# Reading a nanobody interface, one substitution at a time

The target is an unannotated protein from Actinomycetota, possibly one domain of a longer chain.

Target sequence: MPGWRPLFVTDDEGTAGTLGDVASLRLFARAREIAGTGAADVPGATVDEVVAEAVRRFGPDFAELLASCRIWLNGEAVSGSTAVTDKDEVAVLPPVSGGCR

Starting template, a nanobody numbered sequentially along the chain: EVQLVESGGGLVQPGGSLRLSCAASGSIGSVLQEAWYRQAPGKGRELVAGIRSDGRTTYADSVKGRFTISRDNAKNTLYLQMNSLRPEDTAVYYCAFLVHDRVTKRFYYYWGQGTLVTVSS

Co-folded model of the target and the binder:
């Protein structure tokens, strides 16, 4: 994966790779397949920001899947404007086979 | 719902310039990110340039210094200024918007239909 994300990270003086303002992103099923990973650290202070960063990192096939996905924070459904911290886990949950027609 | 219409593509000689436009109409919720992608024949779509709602921009290494993404919020129009065009820039260019819909509470990714840019002598 290219390391071109420096324009994506907030302008906070480039602390040595410390991702203090990143959330833990968990990816399941089709989202995991498209992203090529089940977990990533993604910068963002809200669920909206985390999702936008994930789209930029994982590309348009991931972005198109989102309309059918649920987004959870720490195992609970939340709105996109919900604040997140580096102790939080944001999950992208596409429908399973036969589960979302 | 957001509808996106690209324009400004065409045939241009190497070294030339084009400006692409993407006019957006309709919107429910927040536009989180706007981008230009391109797809050359036989290849997947690749990100060319993006702009976030806070104005931060990003560029593919292959276009940095030659292309400029910008937005006119009053006209709901996204632009890509392409200078010093090269044959390898030949592709169909698509605009895309990431929107968080406040009514459905889902994230949608909208695409335009594309505009062809051909760089050839």
């Amino acid at each position: 994966m290219p390391g071109w994300r420096p324009l994506f990270v907030t302008d906070d003086e480039g602390t040595a790779g410390t991702l203090g303002d990143v959330a833990s992103l968990r990816l399941f099923a089709r989202a995991r397949e498209i992203a090529g990973t089940g977990a990533a650290d993604v910068p963002g202070a809200t669920v909206d920001e985390v999702v936008a960063e994930a789209v930029r990192r994982f590309g348009p096939d991931f972005a198109e899947l989102l309309a059918s996905c649920r987004i959870w924070l720490n195992g609970e459904a939340v709105s996109g404007s919900t604040a997140v911290t580096d102790k939080d886990e944001v999950a992208v949950l596409p429908p399973v086979s036969g589960g979302c027609r | 719902e957001v509808q996106l219409v690209e324009s400004g593509g065409g045939l241009v000689q190497p070294g030339g310039s084009l400006r692409l436009s993407c006019a957006a109409s309709g919107s429910i919720g927040s536009v989180l990110q706007e981008a230009w992608y391109r797809q050359a024949p036989g290849k997947g779509r690749e990100l060319v340039a993006g702009i976030r709602s806070d104005g931060r921009t990003t560029y593919a290494d292959s276009v940095k210094g030659r292309f400029t993404i910008s937005r006119d919020n009053a006209k709901n129009t996204l632009y890509l200024q392409m200078n010093s065009l090269r044959p390898e820039d030949t592709a169909v260019y698509y605009c895309a918007f990431l929107v968080h819909d406040r009514v459905t509470k889902r994230f949608y990714y909208y695409w335009g239909q594309g505009t062809l840019v051909t760089v050839s002598s």

The structures here, and the direction of every change in binding, are computed predictions that no measurement has confirmed.

## 1. L32Y + F107R + Y108H

Does a variant carrying L32Y in CDR1, with F107R and Y108H in CDR3, outperform the template at binding?

No, it is predicted to underperform by a wide margin, and the template stays. In the template, the binder's L32 packs against target D48, and Y108 against target A67. F107 sits among target V51, L66 and I71, and its backbone pairs with that of A67. The variant gives no reliably placed complex, so its new contacts can't be read. One likely factor is F107R, which puts a charge where a greasy ring had greasy neighbors, but the three substitutions came together and can't be ranked.

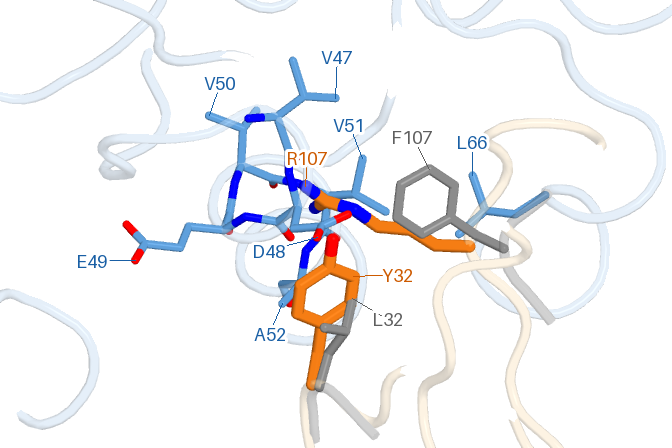
Close-up of L32Y and F107R, laid onto the earlier design's pose, with target residues including D48, V51, A52 and L66; the old side chain is gray, the new one orange and the target blue. These views use one predicted model apiece and draw its polar contacts as dashes; a bond that most other predictions lack is treated as absent in the text.

## 2. H100W

If H100, in CDR3, becomes tryptophan, does binding to the target go down?

Yes, it is predicted to go down, and far down, so the template is unchanged. H100 hydrogen-bonds to target D48, an acidic residue. With W100 the model no longer settles on a trustworthy arrangement, so no replacement contact can be named. This substitution stands alone, so the predicted loss belongs to it. Perhaps a large, mostly nonpolar ring is a poor partner for an acid.

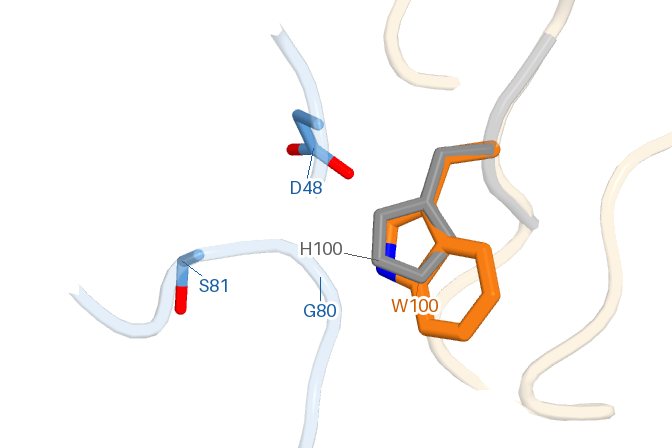
Close-up of H100W, laid onto the earlier design's pose, with target residues D48, G80 and S81.

## 3. T58N + H100R

How would you rate T58N in CDR2 joined with H100R in CDR3: helpful, hurtful or neutral?

Helpful, by prediction, and the gain is large. This variant becomes the template. N58 does little that T58 did not, since both only brush target R56. At position 100 the change is plain: the hydrogen bond to D48 gives way to a salt bridge with the same residue, and R100 also packs on D48 and G80. A positive charge facing an acid probably explains much of the gain, though no variant here separates the two substitutions.

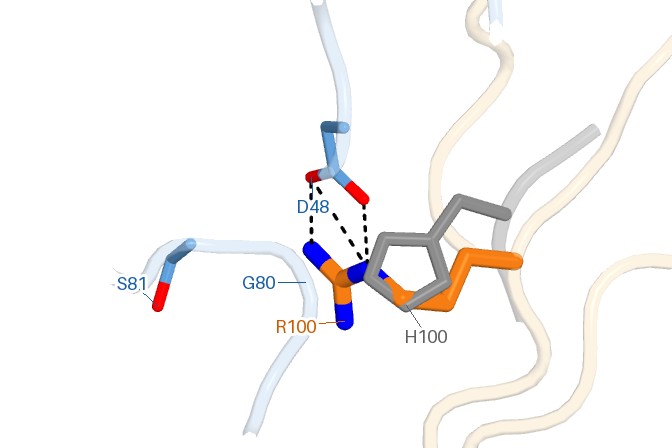
Close-up of H100R with target residues D48, G80 and S81.

## 4. Q33E + R56F + Y108S

Is the combination of Q33E in CDR1, R56F in CDR2 and Y108S in CDR3 a gain-of-affinity change?

No, it is predicted to reduce affinity severely, and the template holds. Q33's side chain had hydrogen-bonded to the backbone of target A52. E33 gives that up for a salt bridge with target R56, and packs on it too. The binder's own R56 had no lasting contact, and F56 only grazes target F8. Y108 had packed on target A67, which S108 hardly reaches. A small polar side chain covers less surface than tyrosine, which may be part of the loss. The new salt bridge, at any rate, does not rescue the set.

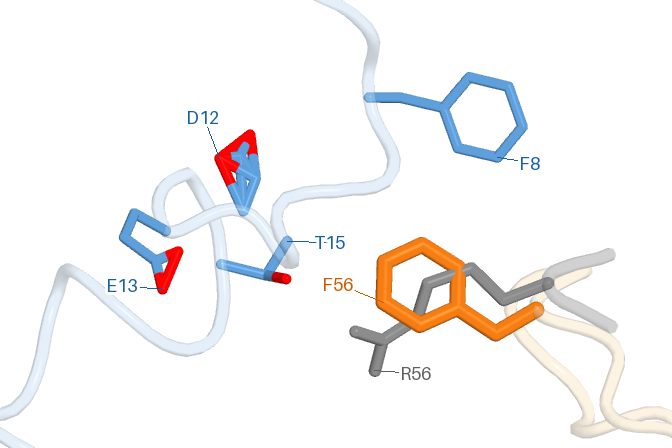
Close-up of R56F with target residues F8, D12, E13 and T15.

## 5. Y109F

Is Y109F, a CDR3 substitution that removes a single hydroxyl, likely to harm binding?

No, it is predicted to be beneficial, a plain gain, and F109 joins the template. The ring still packs on target P60, A63 and E64, though it gives up V55. Elsewhere, the binder's Q33 and R52 now pack on target R56, even though R52 and R56 carry like charges. The substitution is alone, so the predicted gain is its own. A reasonable inference is that this mostly greasy spot needs the aromatic ring more than the hydroxyl.

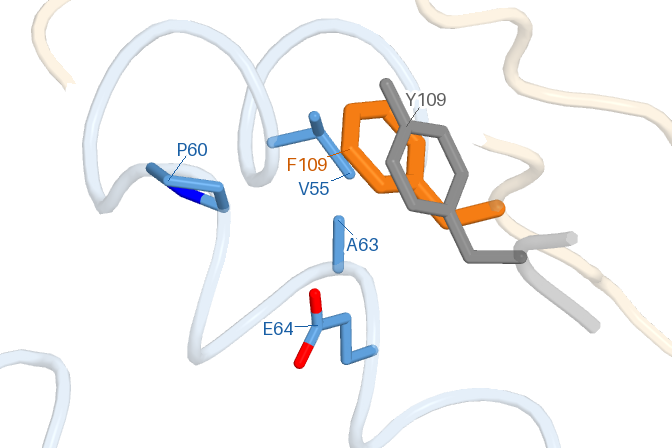
Close-up of Y109F with target residues V55, P60, A63 and E64.

## 6. G55V + N58D + R100K

Does binding survive G55V and N58D in CDR2 together with R100K in CDR3?

No, it is predicted to weaken greatly, and the template remains as it was. On paper the contacts look healthy. K100 keeps the salt bridge with target D48, losing only the packing on G80. D58 forms a new salt bridge with target R56, and the binder's R45 forms one with target E64. V55 finds no steady partner, as G55 had none. The whole pose shifts, however, and the listed contacts don't explain so large a predicted loss. Counting salt bridges, then, is not enough to foresee an outcome.

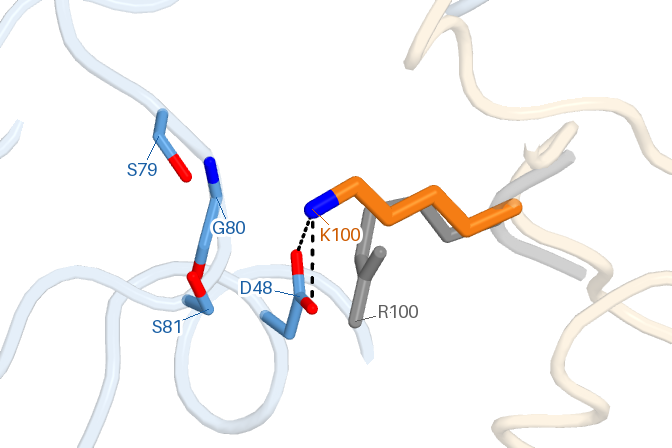
Close-up of R100K with target residues D48, S79, G80 and S81.

## 7. G55I + R56I + R100N

Would G55I and R56I in CDR2, plus R100N in CDR3, outperform the template?

No, the variant is predicted to underperform, and the template is kept. N100 merely skims target D48 and G80, and the salt bridge is gone. Asparagine is polar but uncharged, so it cannot replace it, which probably contributes to the loss. I55 just touches target P6, and I56 finds nothing lasting. The pose also moves: the binder's R45 gains salt bridges with target D61 and E64 and packs on P60, while Q33 and R52 let go of target R56.

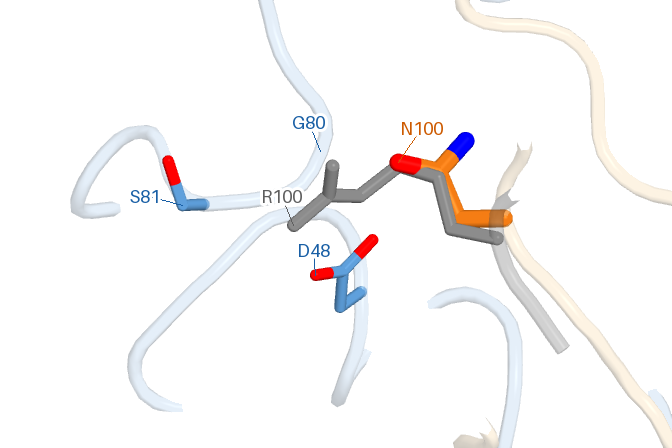
Close-up of R100N with target residues D48, G80 and S81.

## 8. L32S + I51V + D54S

With L32S in CDR1 and I51V and D54S in CDR2, does binding go down?

Yes, a steep drop is predicted, and the template does not change. S32 trades L32's packing on target D48 for a hydrogen bond to it. S54 gains a hydrogen bond to target E49, while position 51 has no steady contact before or after. In the shifted pose R52 turns to target E49 and A52, R45 reaches E64, and R100 no longer packs on D48. Serine is much smaller than leucine, so lost packing at 32 may matter, but three substitutions share the result.

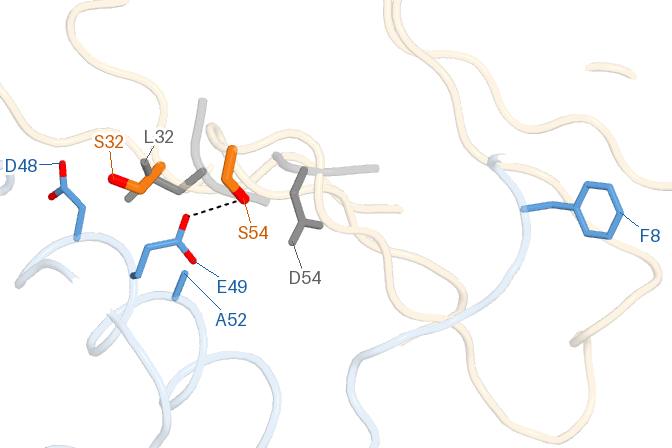
Close-up of L32S and D54S with target residues F8, D48, E49 and A52.

## 9. Q33R + R100W + F107Y

Rate this set, Q33R in CDR1 with R100W and F107Y in CDR3: does it help, hurt or do nothing?

It hurts, according to the prediction, and badly, so the template stands. Y107 keeps every contact F107 had and adds a hydrogen bond to target D48. The other two lose ground. R33 packs on target A52 but drops the hydrogen bond to its backbone, and W100 packs on S79 in place of the salt bridge with D48. Losing that charge pair is a likely contributor, in line with the predicted loss when W100 was tried alone. Y107's own effect remains hidden here.

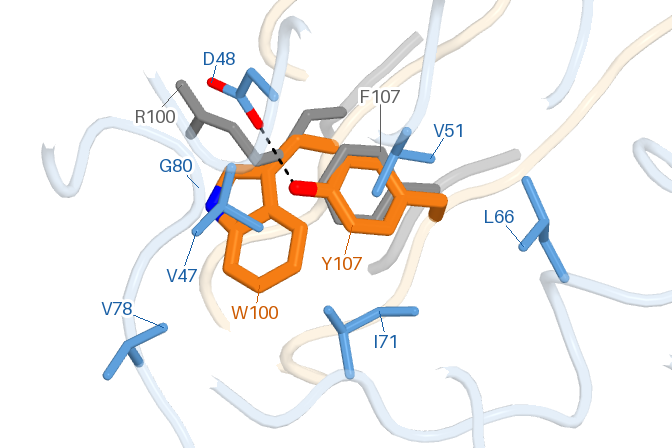
Close-up of R100W and F107Y with target residues including D48, V51, L66, I71 and G80.

## 10. D54Q + Y59F + F107L

Is there a gain in affinity from D54Q and Y59F in CDR2 with F107L in CDR3?

No, affinity is predicted to fall sharply, and the template carries on. L107 still packs on target V51 and L66, but loses D48, I71 and the backbone pairing with A67. Leucine is greasy but has no aromatic ring, so it may fill this site less well. Q54 makes no steady contact, and F59 only brushes target D12. The pose shifts too, and R52 picks up a salt bridge with target E53, which does not offset the predicted loss.

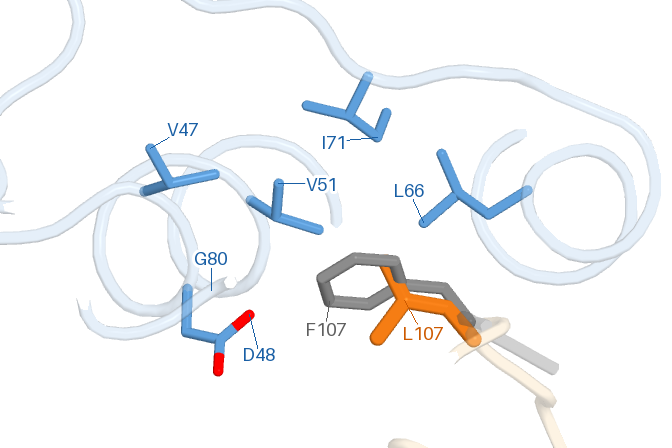
Close-up of F107L with target residues V47, D48, V51, L66, I71 and G80.

## 11. G55R + R56I + L98I

Are G55R and R56I in CDR2, with L98I in CDR3, likely to harm binding?

Yes, likely harmful, with a large predicted loss, and the template stays put. L98 packs on target A52 and V55, whereas G55 and the binder's R56 have no lasting contact to lose. The variant yields no dependable pose, so what I98 would touch is unknown. Isoleucine is as greasy as leucine but differently branched. Whether that shape matters, or the two CDR2 substitutions do, the contacts cannot say.

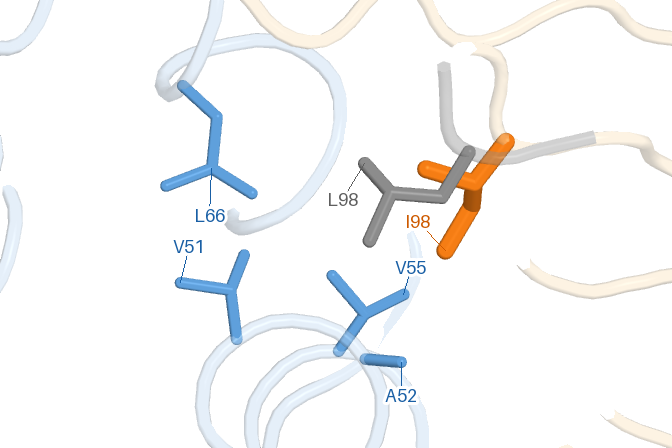
Close-up of L98I with target residues V51, A52, V55 and L66.

## 12. L98E + Y108L

Does binding come through L98E and Y108L, both in CDR3, intact?

No, it is predicted to weaken drastically, and the template is retained. L98 had packed on target A52 and V55, and Y108 on A67. Once more, the variant's complex is not placed with any confidence. Here a reason is easier to suggest: E98 would bring a negative charge to a nonpolar patch, which is usually costly. L108's share remains open.

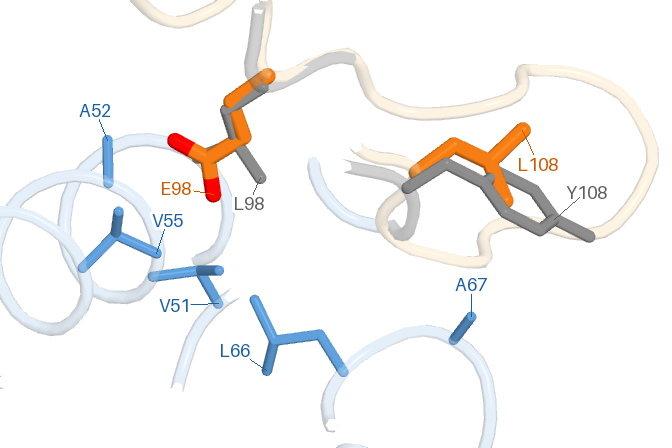
Close-up of L98E and Y108L, laid onto the earlier design's pose, with target residues V51, A52, V55, L66 and A67.

## 13. Q33L + R56G + N58Y

Can Q33L in CDR1, with R56G and N58Y in CDR2, do better than the template?

No, it is predicted to do worse, and nothing is carried forward. L33 lightly touches target A52 and V55 but cannot make Q33's side-chain hydrogen bond to the A52 backbone, a probable cost. Y58 does gain something, packing on target R56 where N58 only brushed it. R52 loses its own packing there, and the binder's D54 ends up near target E49, acid beside acid. G56 is as idle as the arginine it replaces.

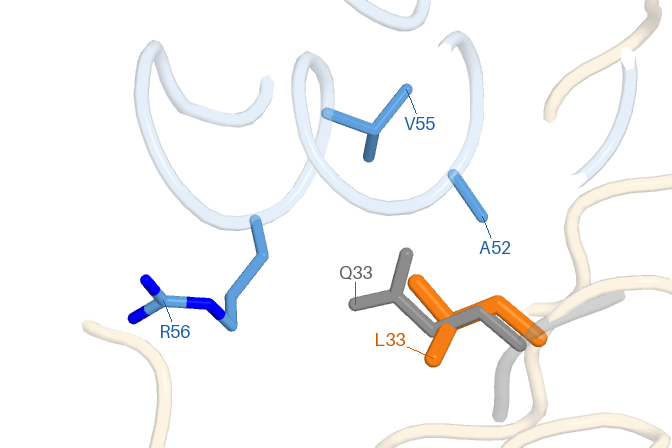
Close-up of Q33L with target residues A52, V55 and R56.

## 14. G55F + T57I + R106F

After G55F and T57I in CDR2 and R106F in CDR3, does binding to the target fall?

Yes, it is predicted to fall, and the template is untouched. R106's side chain had hydrogen-bonded to the backbone of target A67. Phenylalanine's side chain has no polar group to do that, and F106 packs on target C69 instead, so the lost bond may be part of the cost. Positions 55 and 57 make no steady contact before or after. The pose shifts, R52 forms a salt bridge with target E53, and both Q33 and R52 leave target R56.

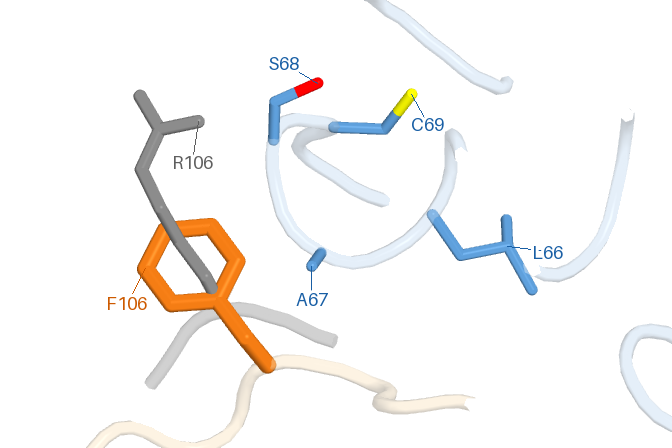
Close-up of R106F with target residues L66, A67, S68 and C69.

## 15. R52Q + D54N + F107Y

What of R52Q and D54N in CDR2 combined with F107Y in CDR3: help, harm or neither?

Help, by prediction. The gain is plain, and this variant becomes the template. Y107 again keeps F107's packing and backbone pairing and adds a hydrogen bond to target D48. Q52 only grazes target A52 and R56, but it removes a positive charge that sat close to R56, itself positive. Easing that repulsion and gaining the hydrogen bond could both help. N54 touches nothing steadily, and the credit cannot be divided among the three.

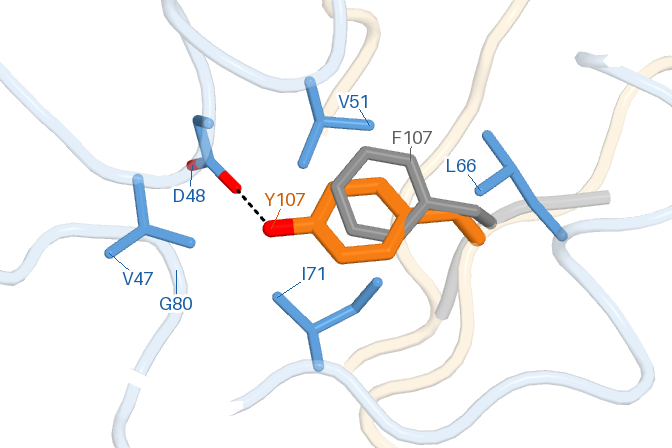
Close-up of F107Y with target residues V47, D48, V51, L66, I71 and G80.

## 16. Y59D + Y108L + F109L

Is Y59D in CDR2, with Y108L and F109L in CDR3, a route to higher affinity?

No, affinity is predicted to drop, and the template stays. Yet L108 still packs on target A67, and L109 on P60, A63 and E64, just as the aromatic residues did. D59 has no steady contact, like Y59 before it. The one new feature is the binder's R106 lying near target R70, two positive charges together. Losing two aromatic rings may matter, but the contacts alone don't settle it.

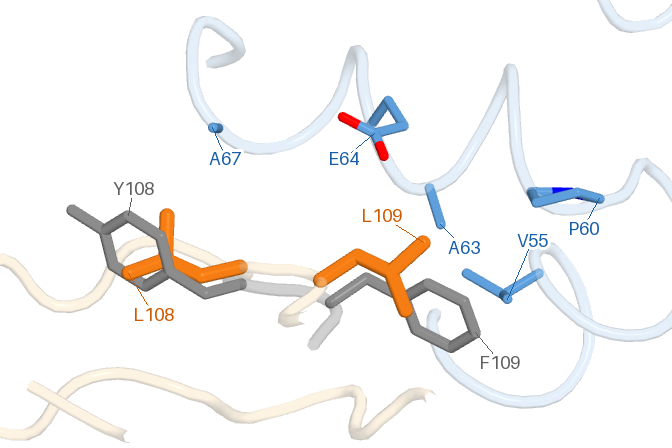
Close-up of Y108L and F109L with target residues V55, P60, A63, E64 and A67.

## What this target wants from a binder

The best design overall is the template from step 15. It differs from the start by R52Q, D54N, T58N, H100R, F107Y and Y109F, and is predicted to bind far better.

Final sequence: EVQLVESGGGLVQPGGSLRLSCAASGSIGSVLQEAWYRQAPGKGRELVAGIQSNGRTNYADSVKGRFTISRDNAKNTLYLQMNSLRPEDTAVYYCAFLVRDRVTKRYYFYWGQGTLVTVSS

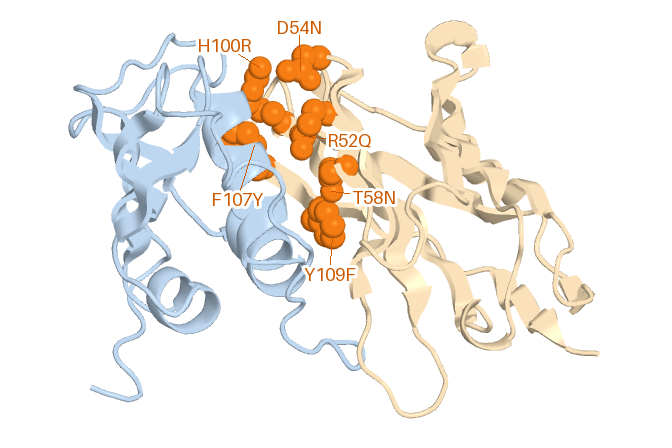
The whole final complex, target pale blue and binder pale orange, with the side chains that differ from the start as orange spheres.

What do the predictions favor? Above all, a positive charge at position 100, facing target D48. Arginine arrived with the largest gain, tryptophan failed alone, and asparagine and lysine appeared only in losing sets, lysine despite keeping its salt bridge.

CDR3 supplies most of the remaining grip. Position 107 favors an aromatic residue against V51, L66 and I71: arginine and leucine came with large losses, while tyrosine appeared in one losing set and one winning set. Position 109 favors phenylalanine over tyrosine, the clearest lesson because it was tested alone. Leucine at 98, arginine at 106 and tyrosine at 108 were never replaced without a predicted loss, though always in company.

In CDR1, the same holds for leucine at 32, against D48, and glutamine at 33, bonded to the A52 backbone. In CDR2, glutamine at 52 is favored as part of a winning set, away from like charge at target R56. Asparagine at 58 packs on that same residue in the final model.

What should be avoided? Charge at 98 or 107, loss of the positive charge at 100, and bulk at 55, where every replacement for glycine sat in a losing set. And a new salt bridge should not be trusted by itself: several losing variants gained one, often as the pose shifted.